# Redesigning a nanobody against an anti-sigma factor antagonist

The target is an anti-sigma factor antagonist from Comamonadaceae.

Target sequence: MILEQLVRDDVVILKIKGRVDSTNSSEIERAALELIDAGNKRFIFDLSSMDYISSAGLRVILLTGKKLRACKGKMVLMEMREMVKDVFEMSGFLSLFAAAESLDEALKLV

Starting nanobody, numbered sequentially along the chain: DVQLQASGGGSVQAGGSLRLSCVASQNISSFLLMGWYRQVPGSQRERVALINDRRIYYAGSVEGRFTISRDNAKNSIYLQMNNLKPEDSAVYYCRAIGDDEYWGQGTQVTVSS

Co-folded model of the target and the binder:
Amino acid sequence: MILEQLVRDDVVILKIKGRVDSTNSSEIERAALELIDAGNKRFIFDLSSMDYISSAGLRVILLTGKKLRACKGKMVLMEMREMVKDVFEMSGFLSLFAAAESLDEALKLV
Amino acid sequence: DVQLQASGGGSVQAGGSLRLSCVASQNISSFLLMGWYRQVPGSQRERVALINDRRIYYAGSVEGRFTISRDNAKNSIYLQMNNLKPEDSAVYYCRAIGDDEYWGQGTQVTVSS
């Protein structure tokens, strides 16, 4: 799993590559929480290179979204592959978050 | 470690029926979801049907013909495939999502016209 961070203007883009499970989800959690603590309120999770997400990974995404809602921030999930989207849909979490098919769309929603 | 054993594939004529089974080596109520995917050589695996304790999903191409079910006591999911078409011919894979992702070995379904 590779986590890439880009902060431009006041938008955070977190790109997550590969497989997310209980062995590596805490890295995403720490990065997101540090950026929220630094005052960032507009988050895009770029999931275009994510192959898999476990229950542990979903919990981190949910926690991040919950913290952003508490500070009137925004979070958008971008470019989910079908197999990853299945996990979000079947868990019922997809209805809790904005989803986008491109970066341009995601930028309009944050 | 979780093992998934898929079975029930075979050859049938169009209009026929098959029932696939997938047995897990652990209690399936702990999984976030389970389901069936299929793959034709040279293509990516495609979603067929998904199930958990709250929701069921079917691909549009199989809705009304296929039924997914689970039996927690037997740690199993099933796919009842009715009114089979040649386009349904593929290797069918069982998948489970929990702490990690698990795939079964696949079972071949062949539908002749």
């Amino acid at each position: 799993m590779i986590l890439e961070q880009l902060v431009r203007d006041d938008v955070v883009i977190l790109k997550i590559k590969g497989r997310v499970d209980s062995t590596n989800s805490s890295e995403i959690e720490r990065a997101a929480l540090e950026l929220i603590d630094a005052g960032n309120k507009r988050f895009i999770f770029d999931l275009s290179s994510m192959d898999y997400i476990s229950s542990a990974g979903l919990r981190v995404i949910l926690l991040t979204g919950k913290k952003l809602r508490a500070c009137k921030g925004k979070m958008v999930l971008m470019e989910m592959r079908e197999m990853v989207k299945d996990v979000f849909e079947m868990s019922g979490f997809l209805s809790l978050f904005a989803a986008a098919e491109s970066l341009d769309e995601a930028l309009k929603l944050v | 470690d979780v093992q998934l054993q898929a079975s029930g594939g075979g050859s049938v004529q169009a209009g026929g029926s098959l029932r696939l089974s997938c047995v897990a080596s652990q209690n399936i109520s702990s999984f976030l979801l389970m389901g069936w995917y299929r793959q034709v050589p040279g293509s990516q695996r495609e979603r067929v049907a998904l199930i958990n304790d709250r929701r069921i999903y079917y691909a549009g191409s199989v809705e009304g013909r296929f039924t997914i079910s689970r039996d927690n006591a037997k740690n199993s999911i099933y796919l009842q495939m009715n009114n089979l078409k040649p386009e349904d011919s593929a290797v069918y894979y069982c998948r489970a999502i929990g702490d990690d992702e698990y795939w079964g070995q696949g079972t071949q379904v062949t539908v002749s016209s």

All structures and outcomes below are model predictions, and none has been checked by experiment.

## CDR3 and the target's Y52 and M83

The first step paired I97D with D100G in the nanobody's CDR3, and was computed to be neutral. I97 had rested against the target's Y52 and V87, while aspartate reached only Y52. Glycine at 100 kept a backbone hydrogen bond to Y52 and gave up a salt bridge to the target's R19, but also removed a negative charge close to the target's D21. Those effects may have offset each other. The starting design remained the current lead.

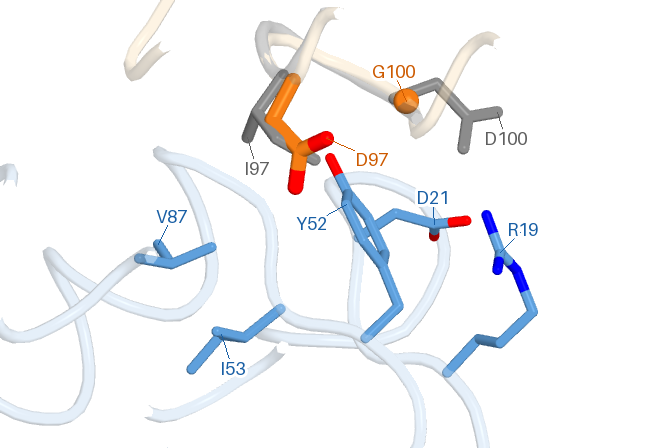
I97D and D100G near the target's R19, D21, Y52, I53 and V87, with old side chains in gray, new ones in orange and target residues in blue. Here and below, any dashes link polar atoms that lie close in one sampled model; the text counts only contacts that most of the models share.

R95Y, at the base of CDR3, was predicted to destabilize the complex. Arginine had lain against the target's M83. With tyrosine, the model could not place the nanobody reliably, so there were no trustworthy contacts to explain the loss. The mutation was dropped.

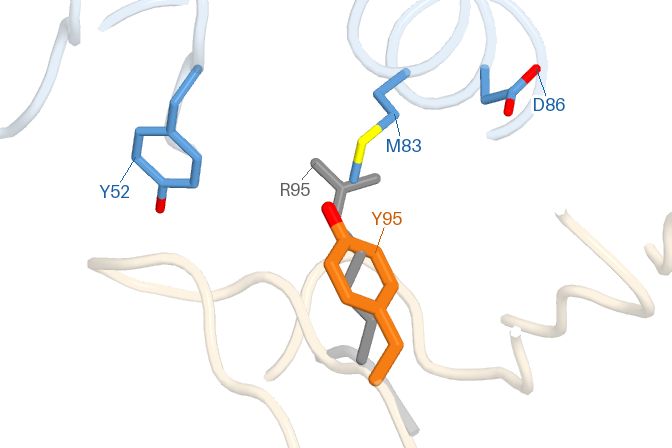
R95Y with the target's Y52, M83 and D86.

## Hydrophobic contacts around the target's V87 and M90

In CDR2, L50I made no appreciable difference to predicted stability. Both isomers sat against the target's D86 and M90, suggesting that the site tolerated either branching pattern. The nanobody's L32 picked up a contact with the target's S91, but the current lead stayed as it was.

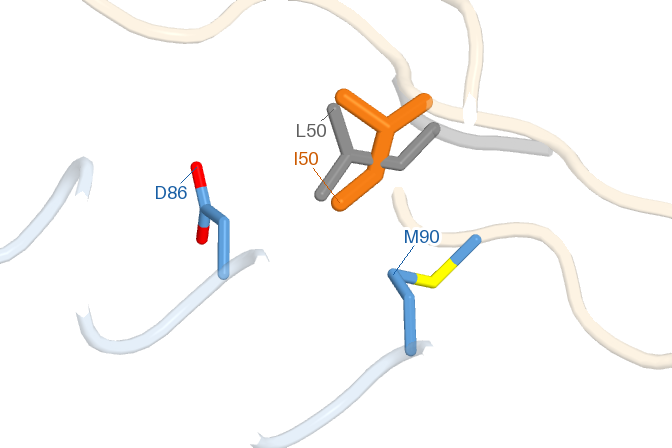
L50I beside the target's D86 and M90.

The computed effect of I97M was also neutral. Methionine met the same target residues as isoleucine, Y52 and V87, so the more flexible chain apparently found nothing new to grip. Isoleucine stayed.

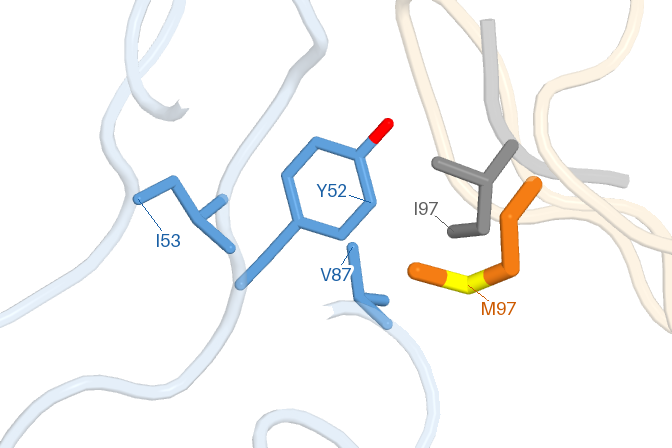
I97M with the target's Y52, I53 and V87.

Next came L33F in CDR1, which was predicted to stabilize the complex. Leucine had contacted V87 and M90 on a target helix, and phenylalanine kept both while extending to D86. Its broad ring probably covered this largely nonpolar surface more fully, and aromatic rings often pair well with methionine. This design became the current lead.

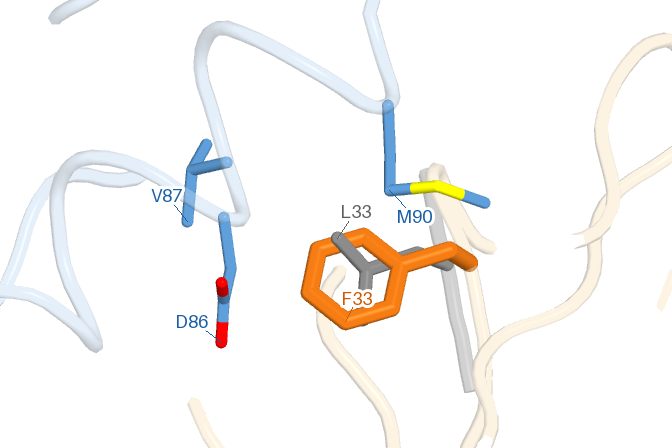
L33F next to the target's D86, V87 and M90.

## The target's acidic D86 and E89

Y57K, in CDR2, was computed to be favorable. Tyrosine had only grazed the target's M90. Lysine formed salt bridges with the target's D86 and E89 and also lay against E89. These acids sit about a helical turn apart, where one long, positively charged side chain can reach both, which likely explains the gain. K57 joined F33 in the current lead.

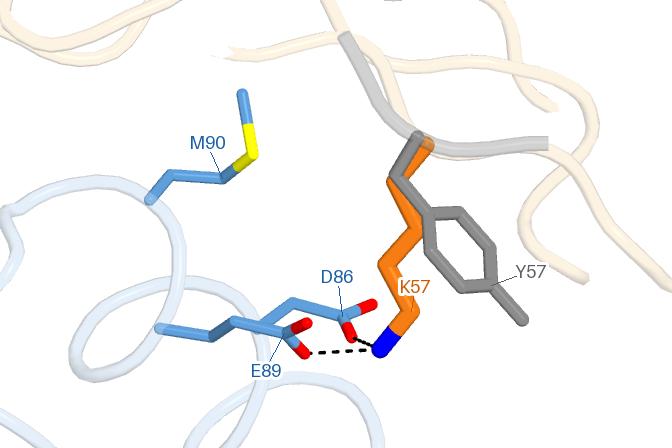
Y57K with the target's D86, E89 and M90.

## CDR3 from the target's R19 to M83

E101N left the predicted stability about where it was. Glutamate had made a salt bridge with the target's R19 and a backbone hydrogen bond to the target's Y52, whereas asparagine merely kept the packing against Y52.

The nanobody's D100 regained its own bridge to R19, perhaps compensating, and G98 traded its hydrogen bonds to the target's S55 for one to Y52. In the framework, R47 added contact with the target's E82 while Y37 lost M83. The mutation was not kept.

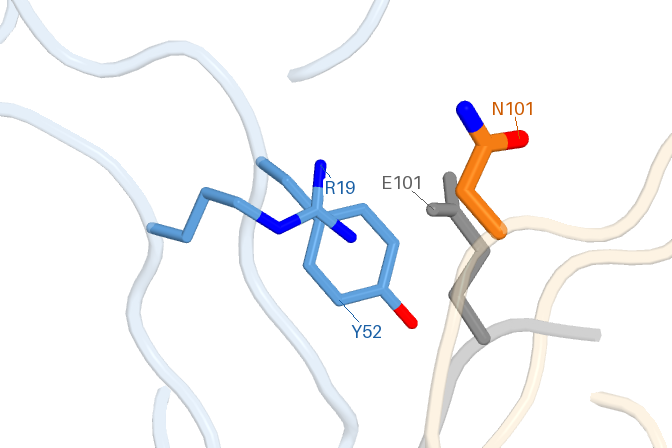
E101N near the target's R19 and Y52.

With G98H, the computed outcome was again neutral. Glycine had hydrogen-bonded through its backbone to the target's S55, which histidine hardly reached. Two other interactions may have made up the difference: a hydrogen bond from the nanobody's Y37 to the target's D86, and a salt bridge from its D100 to the target's R19. The current lead retained glycine.

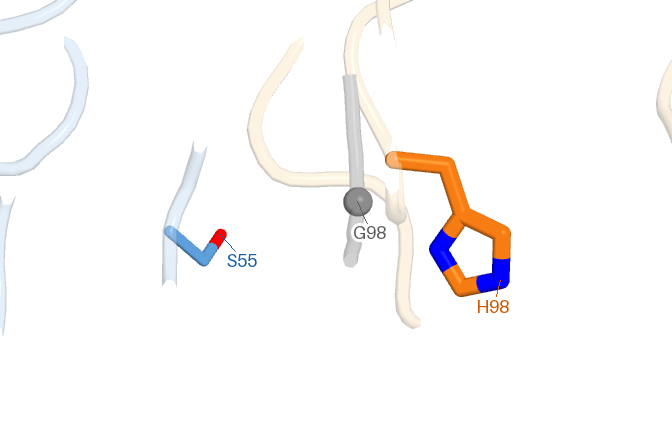
G98H beside the target's S55.

R95Y was then tried again, now alongside F33 and K57, and was predicted to stabilize the complex. In the current lead, arginine only brushed the target's Y52 and M83, while tyrosine settled against M83.

A ring on methionine is a reasonable fit, but that cannot be the whole explanation, since the same mutation had been unfavorable in the starting design. Perhaps F33 and K57 held the nanobody in a position where the ring could help. Y95 was carried forward.

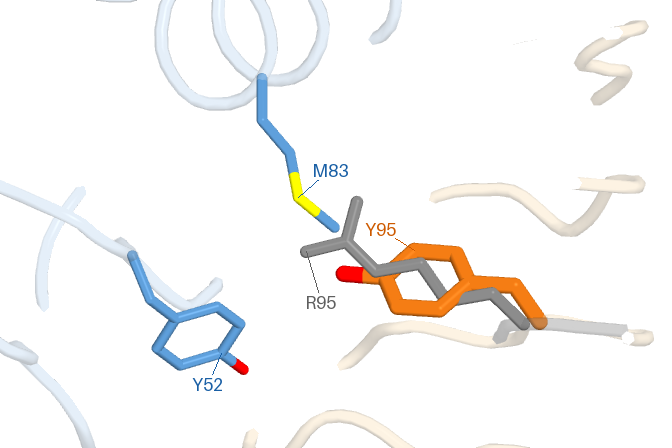
R95Y with the target's Y52 and M83.

The next step, I97F, was computed to be favorable. By this point isoleucine contacted only the target's Y52. Phenylalanine spread across Y52, I53 and S54 in a target loop and reached the helical residues L58 and V87. A flat, rigid ring seemed to fill space that isoleucine, methionine and aspartate had left open.

Elsewhere, the nanobody's D100 gained packing and a hydrogen bond with the target's Y52, and its R55 bonded to the backbone of the target's E89. G98 lost its backbone-to-backbone bond with the target's S55. The F97 design became the current lead.

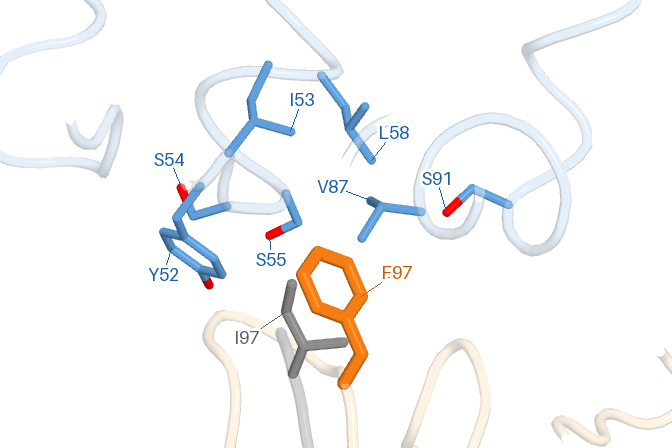
I97F among the target's Y52, I53, S54, S55, L58, V87 and S91.

## CDR2 along the target's E89 and M90

Together, M34L in CDR1 and R55L in CDR2 had no clear effect on predicted stability. Neither methionine nor leucine at 34 made a lasting contact with the target. Leucine at 55 preserved arginine's contact with the target's M90 but could not hydrogen-bond to the backbone of E89. The nanobody's neighboring R54 formed a bond to the M90 backbone, possibly an even exchange. Neither mutation was adopted at this step.

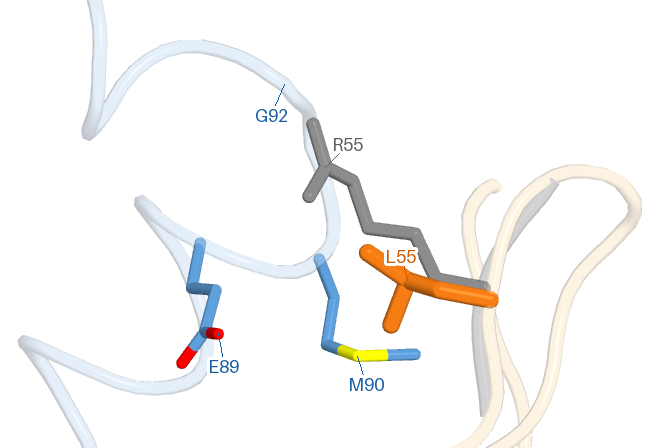
R55L with the target's E89, M90 and G92.

K57N was predicted to destabilize the complex. Shorter and uncharged, asparagine replaced lysine's salt bridges to the target's D86 and E89 with a hydrogen bond to E89. The nanobody's R47 also lost its bridge to the target's E82, and R55 and D100 lost hydrogen bonds. New contacts from its Y37, N52 and D99 evidently did not compensate.

Lysine had now outperformed both tyrosine and asparagine, suggesting that this spot rewarded positive charge with enough reach. It stayed in the current lead.

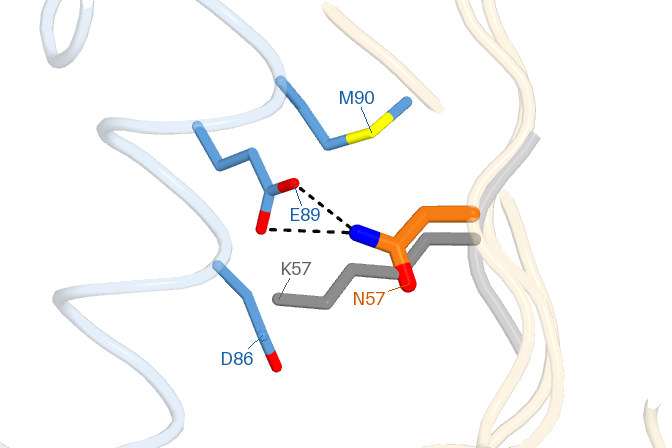
K57N near the target's D86, E89 and M90.

## The CDR3 tip at the target's Y52 and S55

D100P was computed to be unfavorable. Aspartate had both leaned on and hydrogen-bonded to the target's Y52, which proline scarcely touched. The nanobody's L32, G98 and D99 gained contacts, but the mutation was discarded.

Glycine had been tolerated here in the opening pair of mutations, where it kept a backbone bond to Y52. The problem may therefore have been proline's constrained backbone, which lacks an amide hydrogen, more than the missing charge.

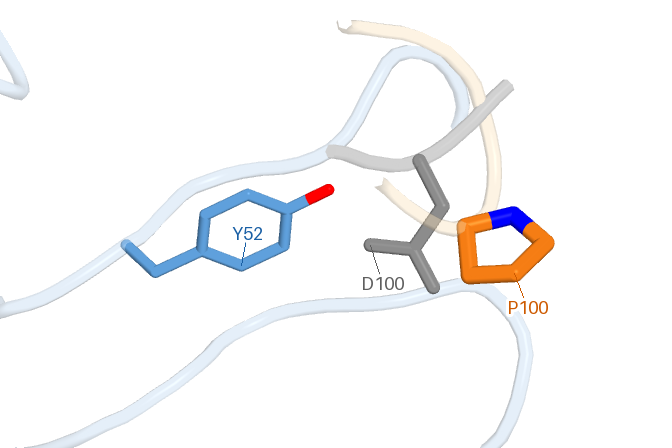
D100P beside the target's Y52.

Reversing the neighboring charge with D99K left the complex about as stable in the prediction. Aspartate had used its backbone to bond to the target's S55, and lysine kept the backbone-to-backbone link, which plausibly explains why charge mattered little. Another bond to S55 lapsed, as did the packing of the nanobody's D100 against the target's Y52. The current lead was unchanged.

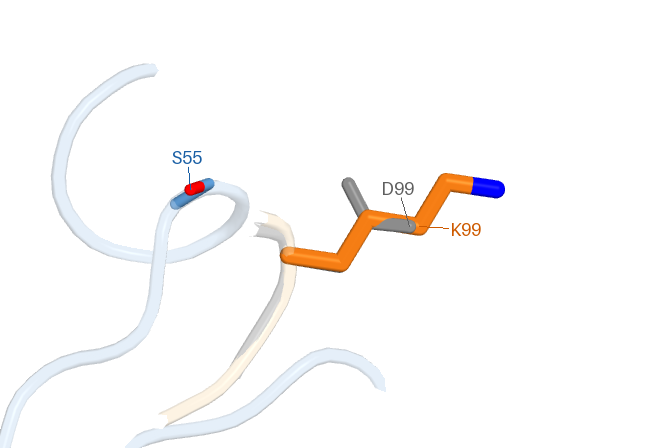
D99K with the target's S55.

## CDR1 and its partners around the target's V87 and M90

F33W and F97W, made together, were predicted to destabilize the complex. At 33, tryptophan contacted the target's V87 and M90, just as phenylalanine had. At 97, it hydrogen-bonded to the backbone of the target's I53 and touched S54, S55 and V87, but lost phenylalanine's packing against Y52, I53 and L58.

The larger rings may have been too bulky for this shared surface, although the step could not show which mutation was responsible. Both phenylalanines stayed.

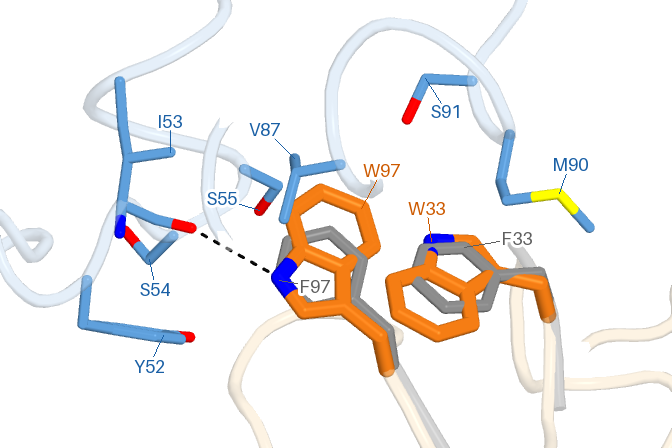
F33W and F97W among the target's Y52, I53, S54, S55, V87, M90 and S91.

Combining L32T in CDR1 with R55L in CDR2 was computed to be favorable. Leucine at 32 had only skimmed the target's S55, M90 and S91, while the smaller, polar threonine nestled against S91. Leucine at 55 again kept contact with the target's M90 and gave up the bond to the E89 backbone. The nanobody's F97 lost contact with the target's I53.

The earlier neutral result for R55L with M34L hints that threonine contributed, but neither mutation was tried alone, so the credit belongs to the pair. Both were kept.

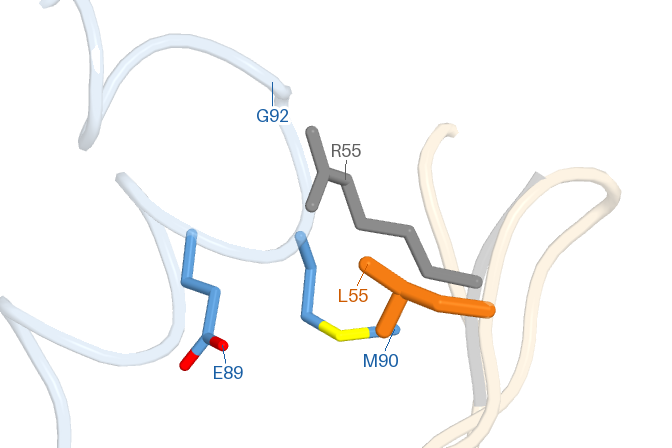
R55L next to the target's E89, M90 and G92.

## The whole interface

That step produced the best design overall, carrying L32T, L33F, R55L, Y57K, R95Y and I97F. It was predicted to form a far more stable complex than the starting nanobody, and its interface was modelled with confidence.

Final sequence: DVQLQASGGGSVQAGGSLRLSCVASQNISSFTFMGWYRQVPGSQRERVALINDRLIKYAGSVEGRFTISRDNAKNSIYLQMNNLKPEDSAVYYCYAFGDDEYWGQGTQVTVSS

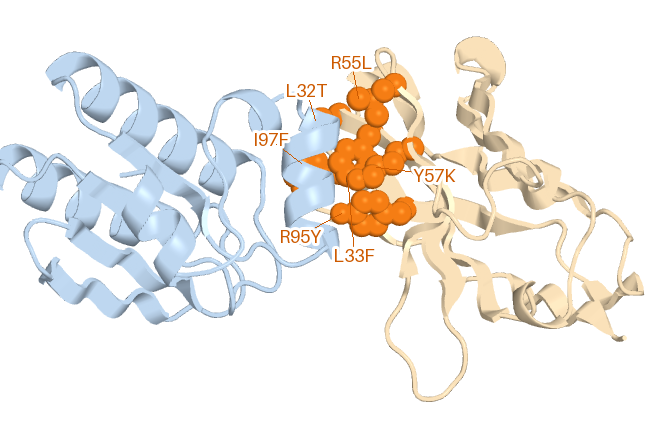
The final complex, with the target in pale blue, the nanobody in pale orange and side chains that differ from the start as orange spheres.

The predictions favored a binder that covered the target's nonpolar surface with rings of moderate size: F33 over V87 and M90, and F97 across Y52, S54, L58 and V87. Around these, the nanobody's L50, N52 and L55 surrounded the target's M90, its Y37 and W103 met M83, and its small T32 fitted against S91. Tyrosine at 95 helped only once F33 and K57 were present, and it showed no steady target contact in the final model.

Beside the target's acidic E82, D86 and E89, the models favored long, positively charged side chains, supplied by K57 and the framework's R47. Nanobody residues 98 to 101 provided hydrogen bonds to the target's S55 and Y52, largely through the backbone, along with a salt bridge to R19. This stretch tolerated several side-chain changes.

The predictions argued against a short, neutral residue at nanobody position 57, proline at 100, and tryptophan at 33 and 97 together.